The target is a putative PadR family transcriptional regulator from Austwickia chelonae, possibly just one domain of it. The site is a largely hydrophobic patch of helical surface, edged by charged residues and by loops near both ends of the chain.

Target sequence: MFMKSGEYPEGWERVFLSYVTLRLLVTYPDDGNAVMTRLRNVGYRDLESSALYPLLKKMEKDGLITYQWGMPDQGPARRIFSLTDRGLEQVTRATERLNSVLSAMPFGEDESMGY

Starting design, a 91-residue minibinder: DDDEPRRLRALVRRDPRARRVFRRVSRASGGSISLERIERFFARRAAKLYEVFEAGFPGVDEPDLEEFLVEMMIYFARRYARRILRARRRQ

Computed backbone of the complex, before any changes:
């Protein structure tokens, strides 16, 4: 794991991987290799395909994502993953619930409300 | 009706690392917040987060989630203790 911030709880990468993957697919669909690169760019620098592809398979089985075959100019056809309606609903609800619980937690640097 | 949230509450209340930080919060408050209240507060928050992660975060193993949530509660408790201490120094 290459997370440089020592202030986050350990294990966040494994716990958040599925959620972050779904969030990336909200913005646009992509193939598995591109999703891997996008995940590495947002902090999953040590991410291996052996962690991601089984998760993609599970999320497809659960009906959260689907794929279509993409036909690039060069190279083999690739699966282009996108959210289903169910996947969008689940990630949206998870985001709302997470924000609700976290807003009640004491953190951050706003000290003006210490009384 | 023991369920996963009740087990996580017990884990948070019994974790030695968490208990040390919870005692620090109580001492920082000058004892105005009892250790028992601090333990219940963070155990309750962990249980609420567990339900969020279980329902919306596919593929996470239960032991990994439980350990992560205990560590989250420790993280927040440390920050709460520092906030209390800073507030008291301004008085």
């Amino acid at each position: 794991m290459f997370m440089k911030s020592g202030e986050y709880p350990e294990g966040w990468e494994r716990v958040f991987l599925s959620y972050v993957t779904l969030r990336l697919l909200v913005t646009y669909p992509d193939d598995g290799n591109a999703v891997m690169t996008r995940l590495r760019n947002v902090g999953y620098r040590d991410l291996e395909s052996s962690a991601l592809y089984p998760l993609l398979k599970k999320m497809e089985k659960d009906g959260l994502i689907t794929y279509q075959w993409g036909m690039p100019d060069q190279g083999p056809a690739r699966r282009i993953f996108s959210l289903t309606d169910r996947g969008l609903e689940q990630v949206t609800r998870a985001t709302e619930r997470l924000n609700s619980v976290l807003s009640a937690m004491p953190f951050g640097e706003d000290e003006s409300m210490g009384y | 009706d023991d369920d996963e949230p009740r087990r996580l509450r017990a884990l948070v209340r019994r974790d030695p690392r968490a208990r040390r930080v919870f005692r620090r919060v109580s001492r920082a408050s000058g004892g105005s917040i009892s250790l028992e209240r601090i333990e219940r507060f963070f155990a309750r928050r962990a249980a609420k987060l567990y339900e969020v992660f279980e329902a919306g975060f596919p593929g996470v193993d239960e032991p990994d989630l439980e350990e992560f949530l205990v560590e989250m509660m420790i993280y927040f408790a440390r920050r709460y203790a520092r906030r209390i201490l800073r507030a008291r120094r301004r008085q």

The structures and binding effects described here may be plausible, but all are computed, not measured.

Round 1 makes V52I in helix 3, where the valine lies against target R97 and L98, and Y75W in helix 4, where the tyrosine touches target E7. Predicted affinity increases, and this becomes the working design. I52 also reaches target A94, while W75 spreads across E7, Y8 and P9. Both larger side chains probably cover more surface, though their contributions cannot be separated.

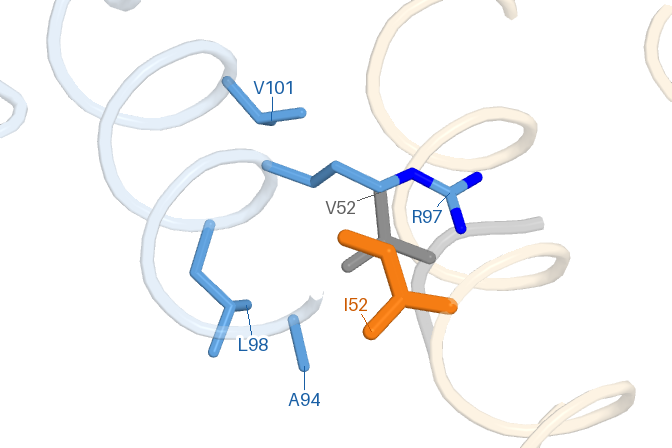
V52I beside target A94, R97, L98 and V101, with the old side chain gray, the new one orange and the target's residues blue. The close-ups each come from a single predicted structure, whose polar contacts are dashed; a bond that most other predictions lack is treated as absent in the text.

Round 2 pairs D64E, at a salt bridge to target R14, with R78E, which has no steady contact; both are in helix 4. The variant is inferior by the score and is dropped. E64 keeps the bridge but packs less against R14. That, or the charge reversal at 78, may be the cost.

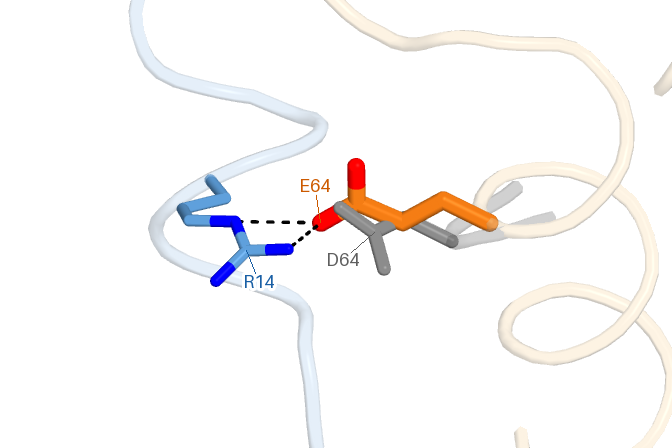
D64E beside target R14.

Round 3 tries G56F, at a loop glycine whose backbone hydrogen-bonds to target Q90, and R79Y, at an arginine grazing target F107. Predicted affinity decreases sharply. F56 meets target Q90, R93 and A94, but the hydrogen bond disappears, the pose shifts, and binder E51 loses its salt bridge to target R97. The loop may need glycine's flexibility.

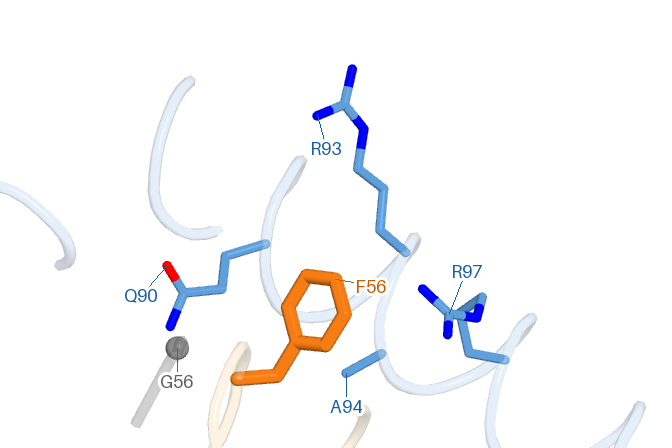
G56F beside target Q90, R93, A94 and R97.

In round 4, G56D replaces the same glycine, and F76A removes a helix 4 ring resting on target M105 and F107. This is expected to be a much weaker binder. D56 pairs with target R93 and R97, but E51 again loses R97, and A76 no longer reaches M105. The new salt bridges apparently cannot offset the missing glycine or ring.

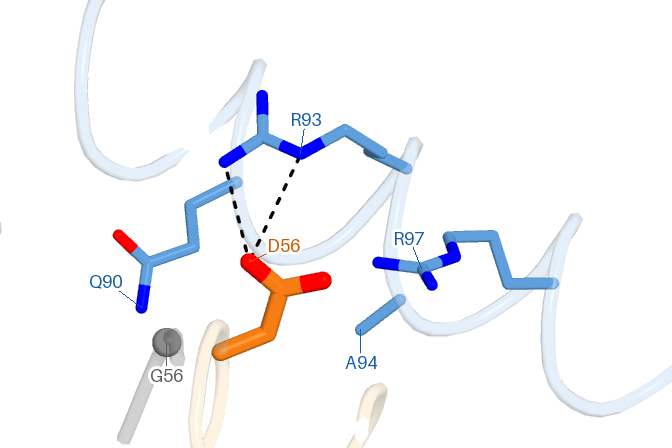
G56D beside target Q90, R93, A94 and R97.

Round 5 combines F57V, P58L and M72I. In the binder's loop, F57 touches target S18, Y19, L22, Q90 and A94, while P58 hydrogen-bonds through its backbone to S18 and touches K58, M59 and L64. In helix 4, M72 contacts target P9 and M105. The set is predicted to be strongly deleterious. No reliable pose emerges, and losing the broadly engaged F57 ring is one likely cause.

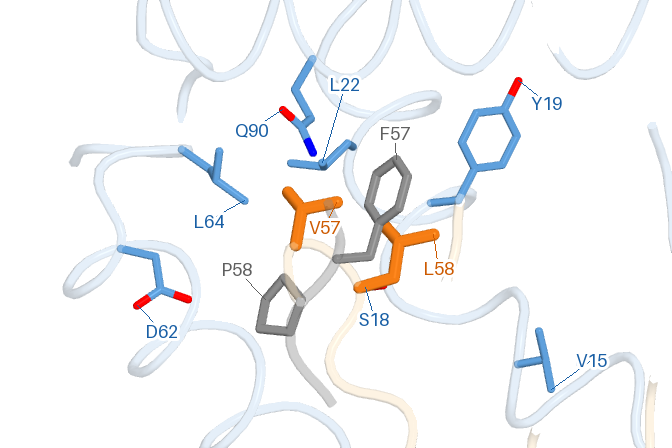
P58L and F57V laid onto the earlier design's pose, beside target V15, S18, Y19, L22, D62, L64 and Q90.

Round 6 brings E4M, away from the interface in helix 1, D64E at the bridge to target R14, and M72F at the methionine on target P9 and M105. The result is superior by the score and becomes the working design. F72 lies on target P9 and L102, E64 both bridges and packs against R14, and a shifted pose brings binder I33, I38 and F41 onto target F107. Since D64E also appeared in round 2, the ring at 72 is the more appealing explanation, though it is not isolated.

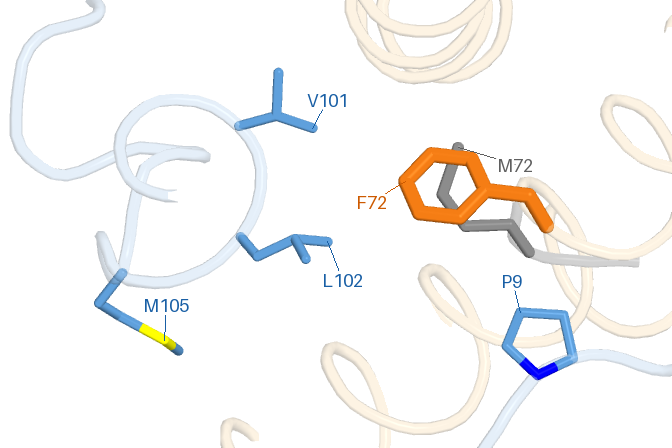
M72F beside target P9, V101, L102 and M105.

Round 7 tests P58L, at the proline bonded to target S18 and now touching L55, K58 and M59, with L65A, at a helix 4 leucine brushing target V15. Predicted affinity decreases steeply. The binder moves, L58 lands on target V15 and F16, and I33 and I38 leave F107. L65 may support the fold more than it touches the target.

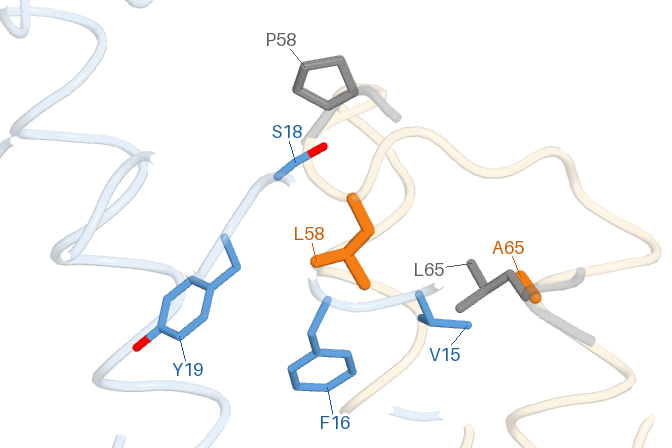
P58L and L65A, with the old binder laid onto the new pose, beside target V15, F16, S18 and Y19.

Round 8 couples P58L, at that same proline, with R45P, where helix 3 just skims target V101. The variant is far inferior by the score. In a displaced pose, L58 retains only target K58, and three binder residues come off F107. A proline inside helix 3 plausibly distorts it.

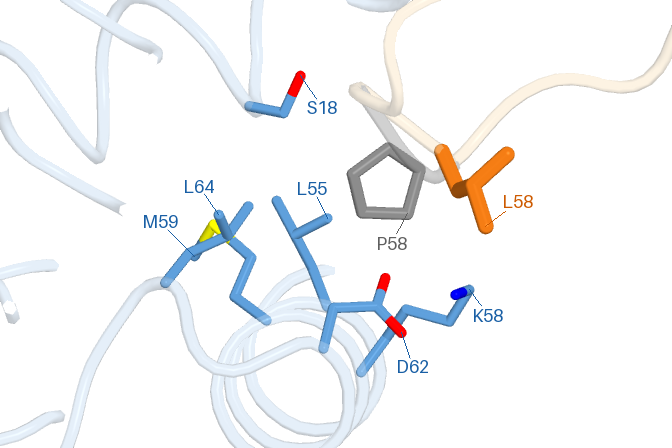
P58L beside target S18, L55, K58, M59, D62 and L64.

Round 9 makes I33W, at a loop residue on target F107, P58V, at the proline by target S18, and F68I, at a helix 4 ring nestled among target P9, G11, W12, V15 and F16. Together they are predicted to be highly deleterious. The complex cannot be placed with confidence; isoleucine may fill the F68 pocket poorly, but either companion could contribute.

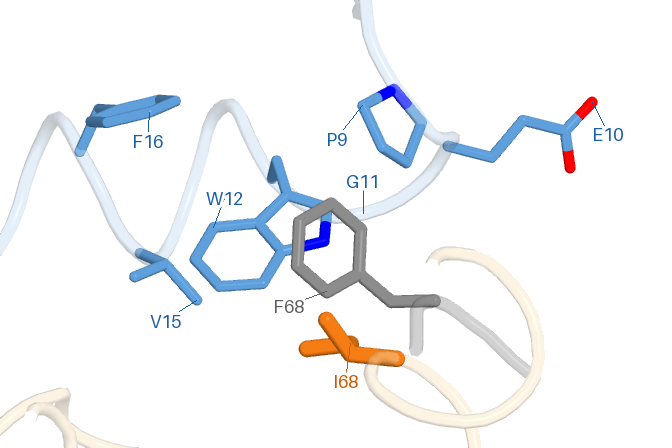
F68I beside target P9, E10, G11, W12, V15 and F16.

Round 10 introduces I33L, F53I and W75F. I33 touches target F107, F53 in helix 3 touches V15 and F16, and W75 covers E7, Y8, P9 and L102 while hydrogen-bonding to the E7 backbone. The combination is predicted to be neutral, so the working design stays. The pose shifts, L33 moves to target M113, I53 keeps only V15, and F75 gives up L102 and the hydrogen bond. New contacts with target M105 and F16 may compensate.

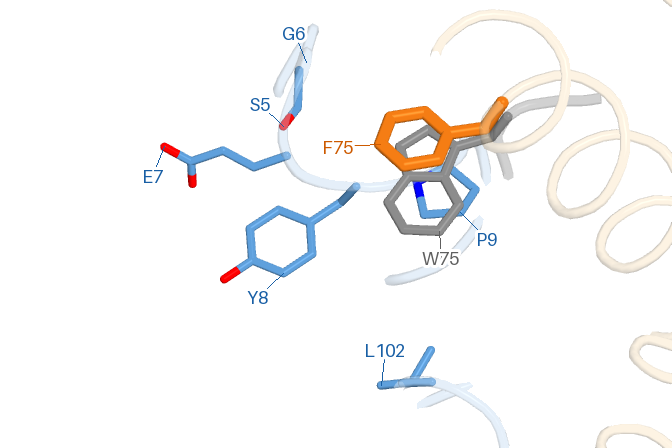
W75F beside target S5, G6, E7, Y8, P9 and L102.

Round 11 takes A28S, off the interface in helix 2, I33L by target F107, and F68L in the pocket around target W12. A much weaker binder is expected. No dependable pose is found. I33L was tolerated in round 10, so suspicion falls mainly on losing the flat ring at 68.

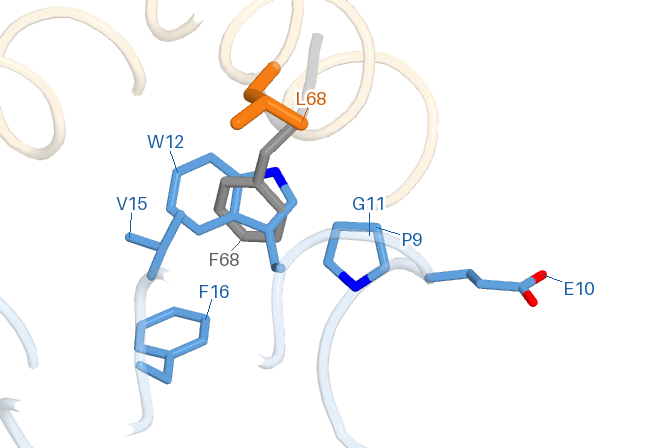
F68L beside target P9, E10, G11, W12, V15 and F16.

Round 12 joins K48R, where helix 3 rests on target V101, to G56D, at the glycine bonded to target Q90. Predicted affinity decreases. R48 keeps V101, and D56 keeps the hydrogen bond and adds a bridge to target R93, but binder I38 and F41 lose target F107 and P106, respectively. Again, a side chain at 56 may strain the loop.

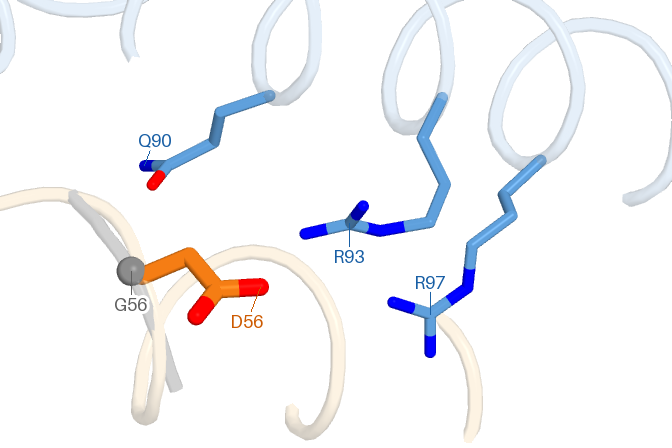
G56D beside target Q90, R93 and R97.

Round 13 makes F57Q, at the ring by target Y19, and F68Y, at the ring by target W12. By the score, this is greatly inferior. The model settles on no convincing pose. Both changes put polar groups into largely hydrophobic surroundings, where burying them is probably costly.

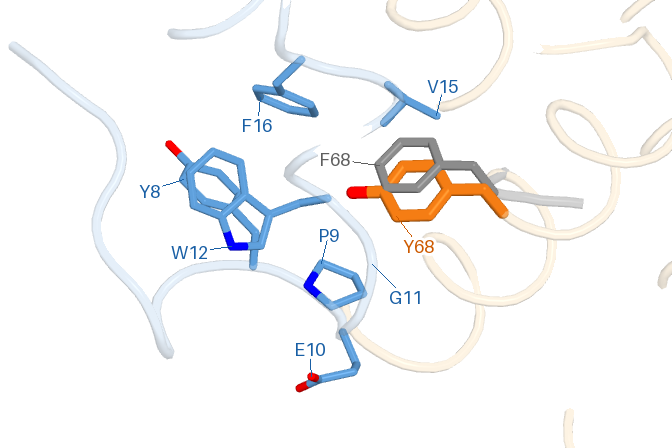
F68Y beside target Y8, P9, E10, G11, W12, V15 and F16.

Round 14 makes L65H and F76M, at helix 4 residues in only light contact with the target, the first with V15 and the second with V101 and L102. The pair is predicted to be strongly deleterious. Neither replacement holds a steady contact, but such small losses hardly explain the result. The original residues may brace the binder itself.

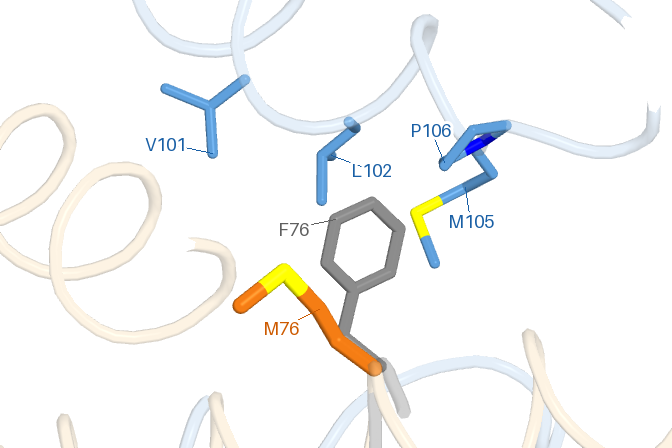
F76M beside target V101, L102, M105 and P106.

Round 15 combines F53I, at the ring on target V15 and F16, with P58L, at the proline on target S18, L55, K58 and M59. This is expected to be a stronger binder and becomes the working design. L58 preserves the proline's contacts, including the backbone hydrogen bond. I53 keeps only V15, while binder F57 moves onto target V15 and F16, leaving S18, L22 and Q90. The smaller residue at 53 may let the loop repack, which would fit P58L faring poorly with its earlier partners.

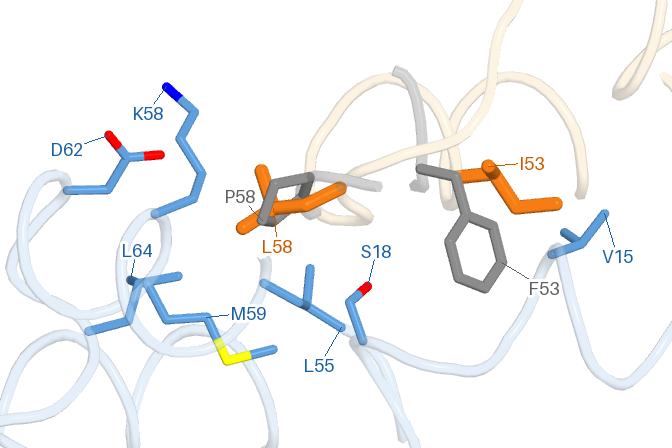
P58L and F53I beside target V15, S18, L55, K58, M59, D62 and L64.

Round 16 tries L49R, at a helix 3 leucine grazing target F16 and L98, and V60N, at a loop valine on target V15. Predicted affinity decreases greatly. The pose becomes uncertain, perhaps because charged and polar groups now face a hydrophobic surface.

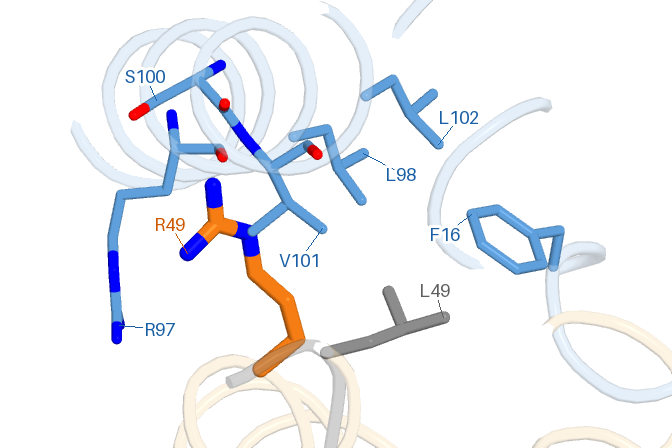
L49R laid onto the earlier design's pose, beside target F16, R97, L98, S100, V101 and L102.

The best design comes from round 15 and carries E4M, V52I, F53I, P58L, D64E, M72F and Y75W. It is far superior to the start by the score, with a confidently predicted interface.

Final design: DDDMPRRLRALVRRDPRARRVFRRVSRASGGSISLERIERFFARRAAKLYEIIEAGFLGVDEPELEEFLVEFMIWFARRYARRILRARRRQ

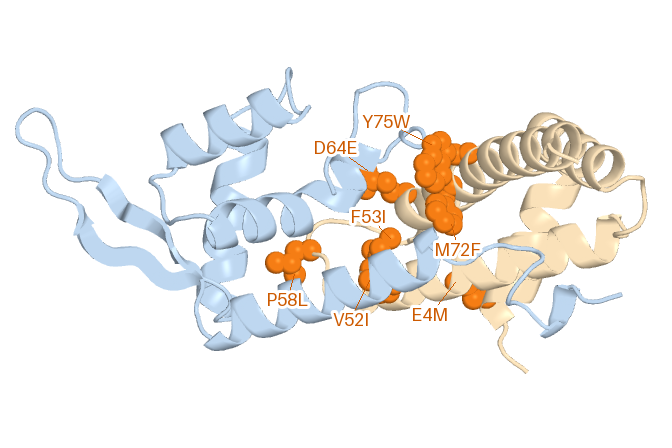
The whole final complex, with the target pale blue, the binder pale orange and side chains that differ from the start as orange spheres.

For this target, the predictions favor an aromatic center: binder F68 among target P9, W12, V15 and F16, F57 against V15, F16 and Y19, F72 on P9 and L102, and W75 along E7 to P9. Aliphatic side chains surround it, with I52 on target A94 and L98, V60 on V15, and I53 and L58 favored as a pair. Binder I33, F41 and Y80 cover the target's loop around P106 and F107. At the rim, acidic residues at 51 and 64 meet target R97 and R14, and the backbone at 56 and 58 hydrogen-bonds to target Q90 and S18.

With the caveat that changes always came in groups, the predictions also favor keeping binder G56, L65 and F76. They argue against replacing the phenylalanines at 57 and 68, putting proline into helix 3, or introducing polar side chains at 49 and 60.